Student: The target is a putative pre-16S rRNA nuclease from Peptoniphilus: MNRFLGLDVGDKYIGVSISDTTCTIASNLVTIRRTSNDKAYEEIEGILNDYNIGTVVVGVPINMDGSDTVMSKRIRKFARKLTPKFGVEVIFQDERFTSIEAERTLIQSNVRRENRKKYIDQLAASIILQTYIDRMNNDND

The starting minibinder is: DNSEEILKFFIRSQRIQLEIFKKFDEIEEKNKNNPKKAKKEFKKGAKEFEKDMKEILKIIKKMAKKGDPDEITKAIIKLIESQIKAAKKLQ

All structures and binding outcomes here are computed, not measured.

Hypothetically, would A75V and L79K make the binder worse or better?

Tutor: Far worse, by prediction. Both sit in binder helix 3, where A75 grazes target L123 and I127, and L79 rests against target S126, I127 and Q130. The variant has no reliable placement on the target, but a charge beside this greasy surface may be costly.

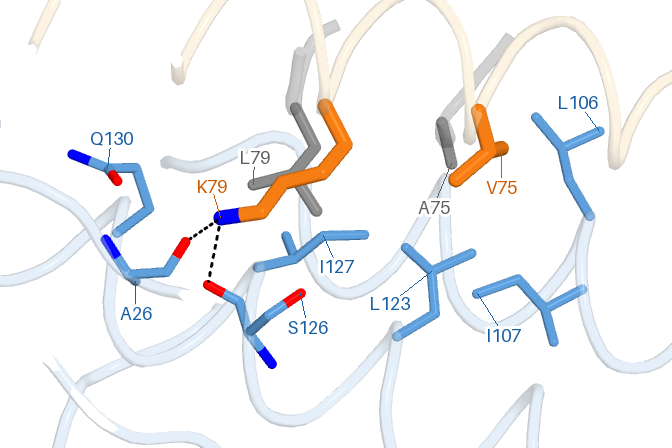
L79K and A75V near target L123, S126, I127 and Q130, with old side chains gray, new ones orange and target residues blue. Here and below, any dashes link polar atoms that lie close in one sampled model; the description keeps to bonds found in a majority of the models.

Student: True or false: S3Y, F24E, D70I and I76A together weaken predicted binding.

Tutor: True, greatly. Originally, helix 1's S3 hydrogen-bonds to target R116, and loop residue D70 forms a salt bridge with it. Helix 1's F24 meets target D20, and helix 3's I76 covers target L123. The new arrangement is uncertain, though E24 could repel D20.

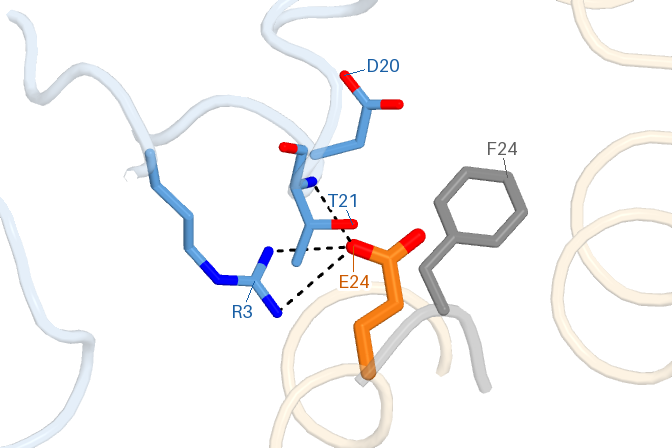
F24E with target R3, D20 and T21.

Student: My colleague thinks I76V with A86V binds more poorly. Do the predictions agree?

Tutor: Yes, by a wide margin, and no dependable complex emerges. In helix 3, I76 touches target L123 and A86 touches target T24. Valine shortens one and enlarges the other, so the fit may be tight; it also favors helices less.

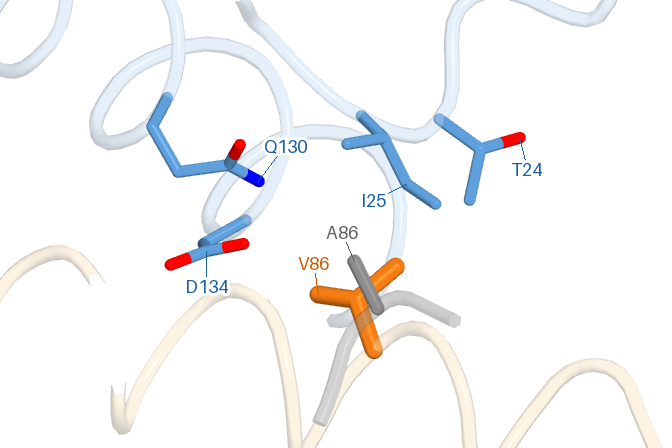
A86V with target T24, I25, Q130 and D134.

Student: How is predicted binding affected by K8F and I72N?

Tutor: Very negatively. Helix 1's K8 only brushes target Y119, while helix 3's I72 lies against target I120. The variant cannot be placed with confidence, but polar asparagine seems a poor partner for isoleucine.

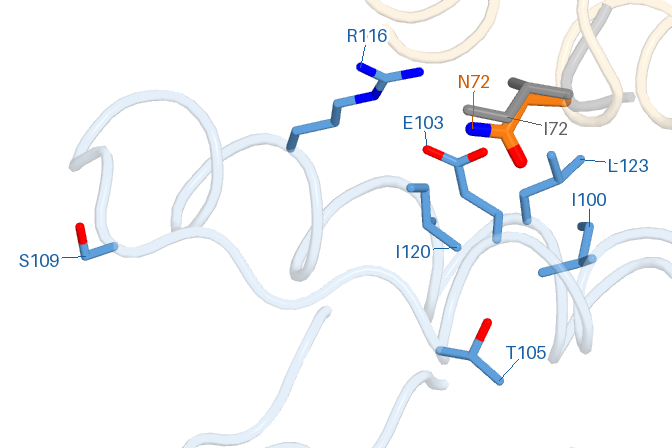
I72N with target E103, R116, I120 and L123.

Student: Suppose someone swapped in Q14M and I76Q. Would that be an upgrade?

Tutor: No, a large predicted downgrade. In helix 1, M14 still touches target N28 but lacks glutamine's hydrogen bond to target S27. Q76 hardly reaches target L123, although binder L79 now does. Every replacement of I76 so far accompanies a loss, suggesting that its hydrophobic bulk matters.

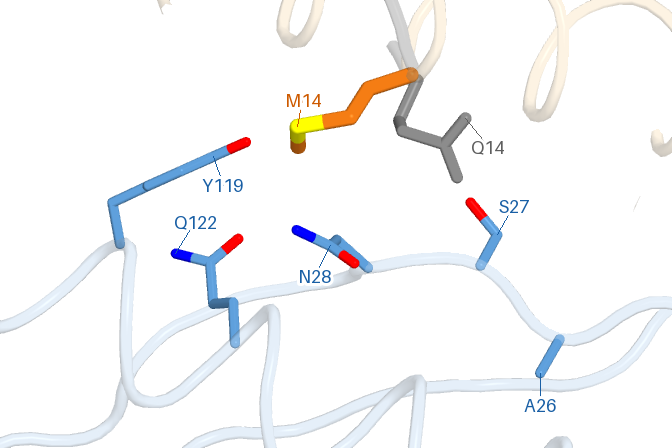
Q14M with target A26, S27 and N28.

Student: Evaluate S3V, F10S, L18R and S82G against the working design, still our starting sequence.

Tutor: The variant is predicted to underperform it. In helix 1, F10 covers target L123, whereas S10 hydrogen-bonds to target Y119 instead. V3 loses the bond to target R116, and R18 loses leucine's light contacts around target S27. Helix 3's position 82 remains marginal. Polar bonding may be poor compensation for uncovering L123.

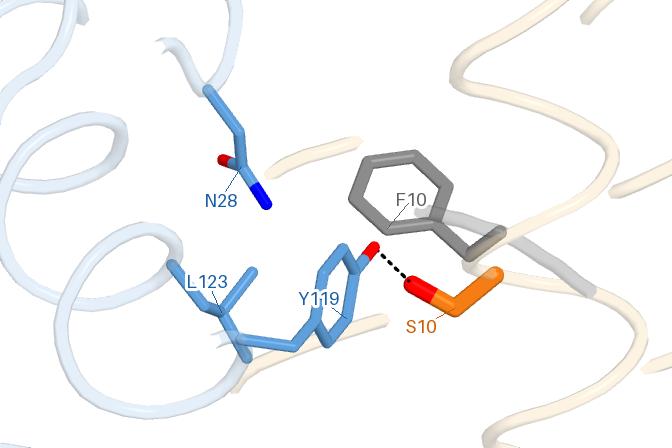
F10S with target N28, Y119 and L123.

Student: Would L18A, F21M, F24P and A87L make binding worse or better?

Tutor: Far worse, as modelled. Helix 1's F21 spreads across target S19, D20, I25 and S27; M21 keeps D20 and I25 and adds a backbone bond to target R3. A18 stays peripheral, P24 shifts to target T21, and helix 3's L87 leans on target I25. Losing the broad ring could hurt, as could proline within a helix.

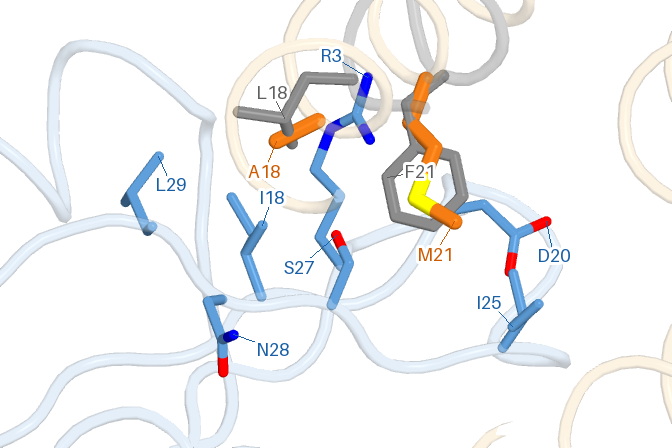
F21M and L18A with target R3, D20, I25, S27 and N28.

Student: True or false: with K8N, F24N, E71R and S82I, the binder falls behind the working design.

Tutor: True, it is predicted to bind less well. In helix 3, R71 forms a salt bridge with target E103, where glutamate had no steady partner, and I82 settles against target Q130. But N8 and N24 lose their contacts, and binder L7 leaves target Y119. Those losses may outweigh the gains.

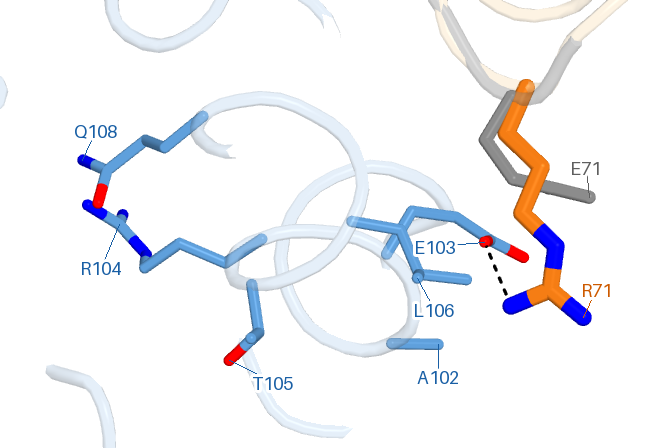
E71R with target E103 and L106.

Student: Is my colleague right that I6V, Q17T, E26K and E71A together bind more poorly?

Tutor: No, predicted binding is stronger, and all four enter the working design. None of the original residues has a steady target contact. Now helix 1's T17 meets target S27 and helix 3's A71 meets target E103, while V6 and K26 still have no partner. Small side chains may allow a closer fit, though no change is isolated. The gain comes despite losing binder Q14's bond to target S27 and binder D70's bridge to target R116.

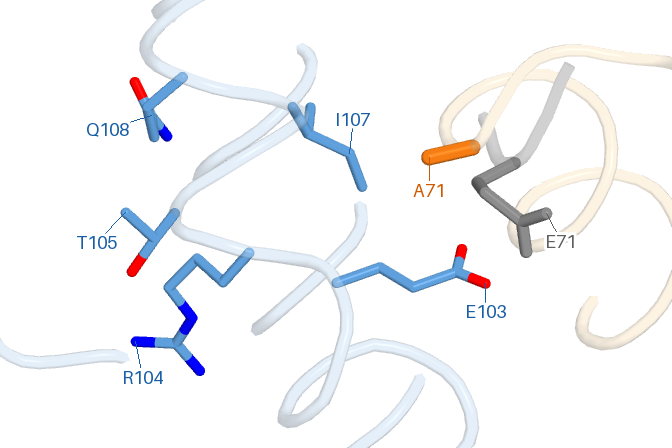
E71A with target E103 and I107.

Student: How do I11A and Q83R affect predicted binding?

Tutor: Negatively. Helix 1's I11 rests on target Y119, but alanine falls short. In helix 3, R83 preserves glutamine's hydrogen bond to the backbone of target A26. Binder D70 regains its salt bridge, so the lost hydrophobic contact is a plausible cause, as is arginine's added charge.

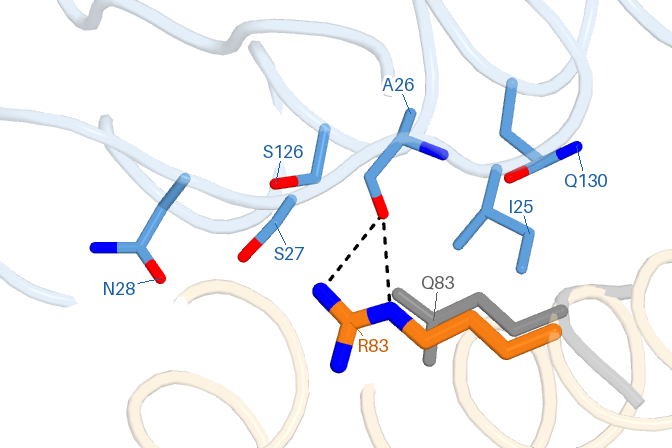
Q83R with target I25, A26 and S27.

Student: Would swapping in E4Q, F10L, E28D and L90H be an upgrade?

Tutor: No, a steep computed downgrade. In helix 1, L10 retains target L123 but loses phenylalanine's contact with target N28, D28 loses glutamate's hydrogen bond to target T21, and position 4 stays marginal. Helix 3's H90 touches target T24, as leucine did. These modest differences don't fully explain the drop.

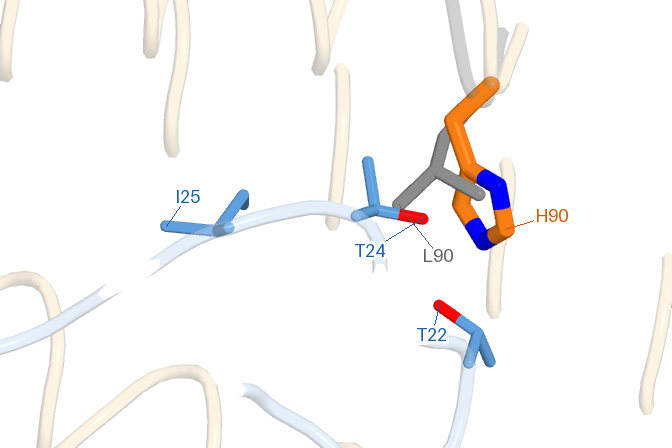
L90H with target T22, T24 and I25.

Student: Evaluate F21L, F49N, K74M and A86I against the working design.

Tutor: The prediction falls far below it, with no trustworthy binding geometry. In the working design, F21 and helix 2's F49 both contact target I25, A86 sits beside target T24, and helix 3's K74 skims target E103. Removing both rings may dismantle the hydrophobic cluster around I25, while isoleucine may crowd T24.

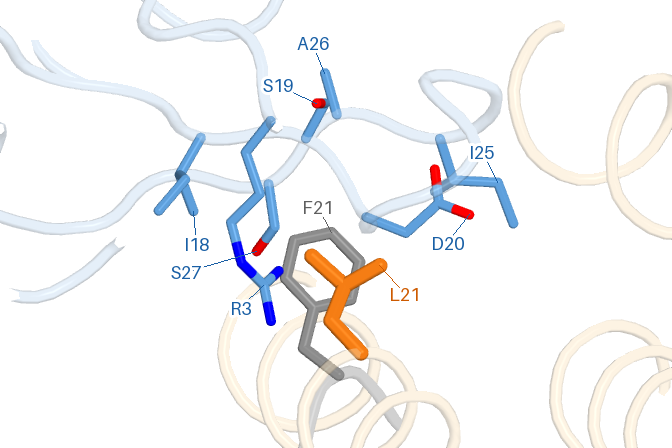
F21L with target I18, S19, D20, I25 and S27.

Student: Hypothetically, are F10R, I11F, L18Q and F42K better or worse for binding?

Tutor: Worse, the predictions say. R10 hydrogen-bonds to target N28 and Y119 but abandons target L123. F11 keeps the Y119 contact, Q18 stays peripheral, and helix 2's K42 gains only faint contact near target T22. Again, polar bonds seem not to replace the ring at position 10.

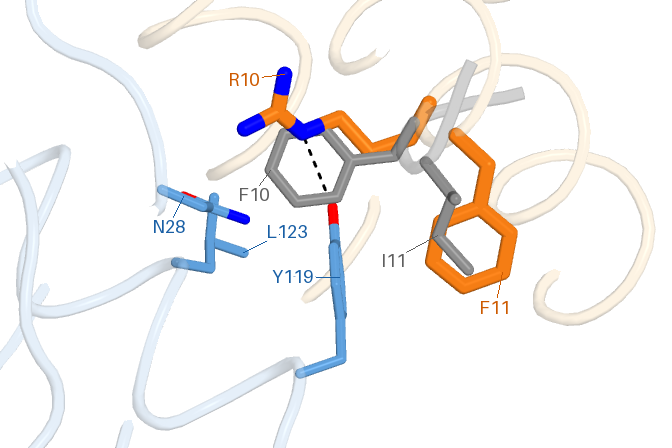
F10R and I11F with target N28, Y119 and L123.

Student: True or false: I11W, F21Y, A71T and A75Y leave binding weaker than the working design's.

Tutor: True, far weaker by prediction. Yet W11 keeps target Y119, and Y21 keeps phenylalanine's contacts while bonding to the backbone of target I18, I25 and S27. T71 shifts from target E103 to I107, and Y75 reaches widely, bonding to target S99 and E103. The contacts don't explain the loss; crowding or buried hydroxyls might.

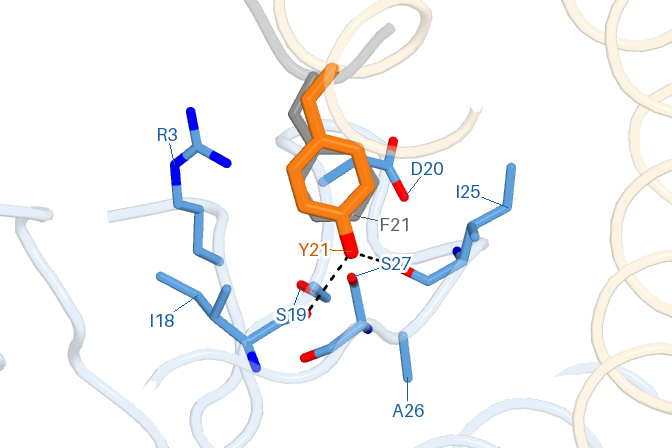
F21Y with target I18, S19, D20, I25 and S27.

Student: My colleague expects F10Q with K89Q to bind more poorly. Your opinion?

Tutor: The predictions agree, and the drop is large. Q10 only grazes target Y119 and L123, losing the ring's firm contact with L123 and N28. Helix 3's K89 hydrogen-bonds to target N138 and forms a salt bridge with target D141; neutral Q89 does neither. Either loss could matter.

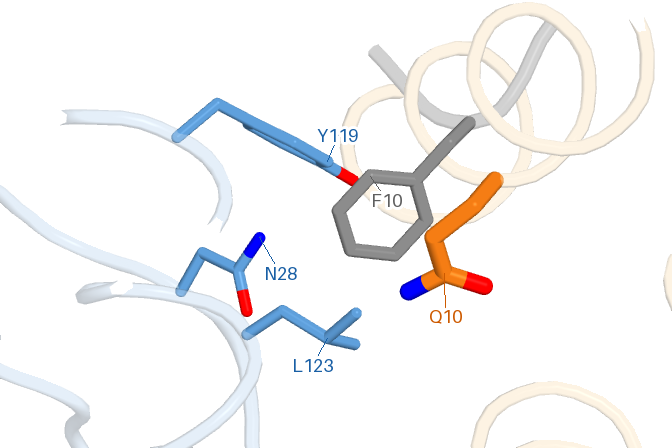
F10Q with target N28, Y119 and L123.

Student: How is predicted binding affected by E28K and F49Y?

Tutor: Positively, and both join the working design. K28 gives up the hydrogen bond to target T21 and just brushes target M1. Y49 keeps an aromatic ring against target I25, and binder L18 now rests firmly on target S27. The helices may settle more snugly, but the contacts don't show which change helps.

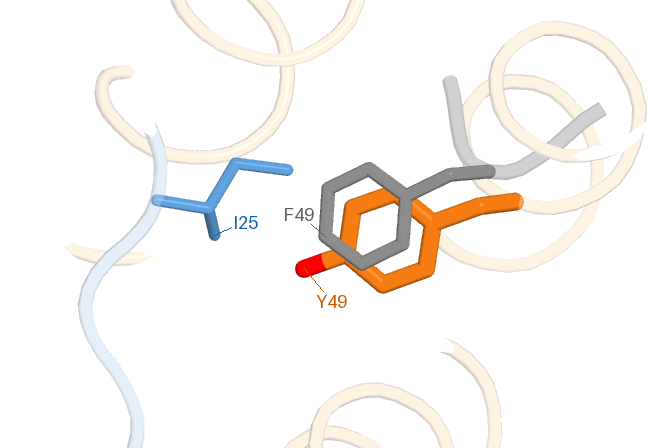
F49Y with target I25.

Student: Suppose someone swapped in F10Y and L90Q. An upgrade?

Tutor: No, a major predicted downgrade. Y10 keeps target L123 and hydrogen-bonds to target N28. Q90 bonds to target T22 and T24 but loses leucine's contact with target I25. Both sites may prefer nonpolar side chains to extra hydrogen bonds.

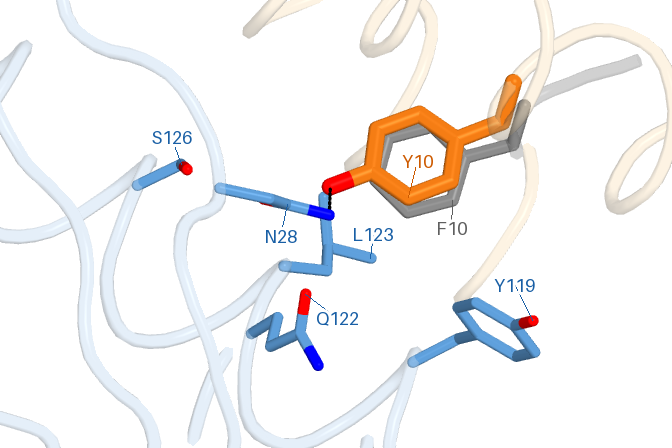
F10Y with target N28, Y119 and L123.

Student: Which design comes out best overall?

Tutor: The one carrying I6V, Q17T, E26K, E28K, F49Y and E71A. It has a confidently modelled interface and far better predicted binding than the start: DNSEEVLKFFIRSQRITLEIFKKFDKIKEKNKNNPKKAKKEFKKGAKEYEKDMKEILKIIKKMAKKGDPDAITKAIIKLIESQIKAAKKLQ

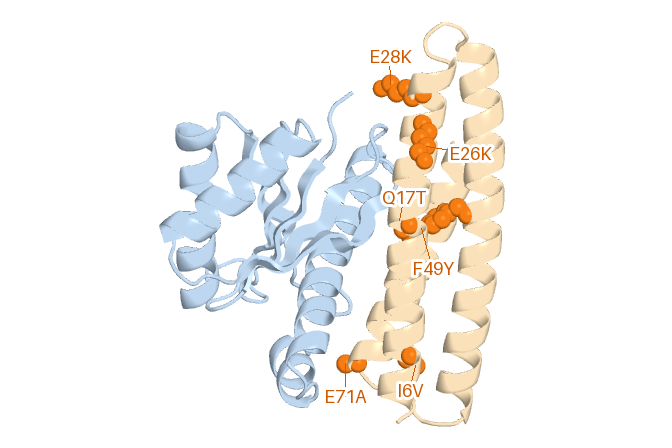
The final complex, with the target pale blue, the binder pale orange and side chains that differ from the start as orange spheres.

Student: What does this target want from a binder?

Tutor: The predictions favor hydrophobic cover over two patches, though changes always came in groups, so individual preferences are inferences. On the target's helical patch, binder L7 and I11 meet Y119, I72 meets I107 and I120, and F10, I76 and L79 surround L123. These positions appear to want sizeable nonpolar side chains, particularly phenylalanine at 10 and isoleucine at 76.

Along the target's strands, binder F21 spans I18, S19, D20, I25 and S27. It shares target I25 with an aromatic residue at 49, a small alanine at 86 and leucine at 90. Compact T17 and A71 fit beside target S27 and E103. Polar support comes from binder Q14 and Q83 bonding to the backbone of target N28 and A26, and binder D25 pairing with target R3.

The predictions argue against shrinking the main hydrophobic residues, making F10, F21 or L90 more polar, and enlarging A75 or A86. Above all, they favor keeping a close nonpolar fit over trading it for more hydrogen bonds.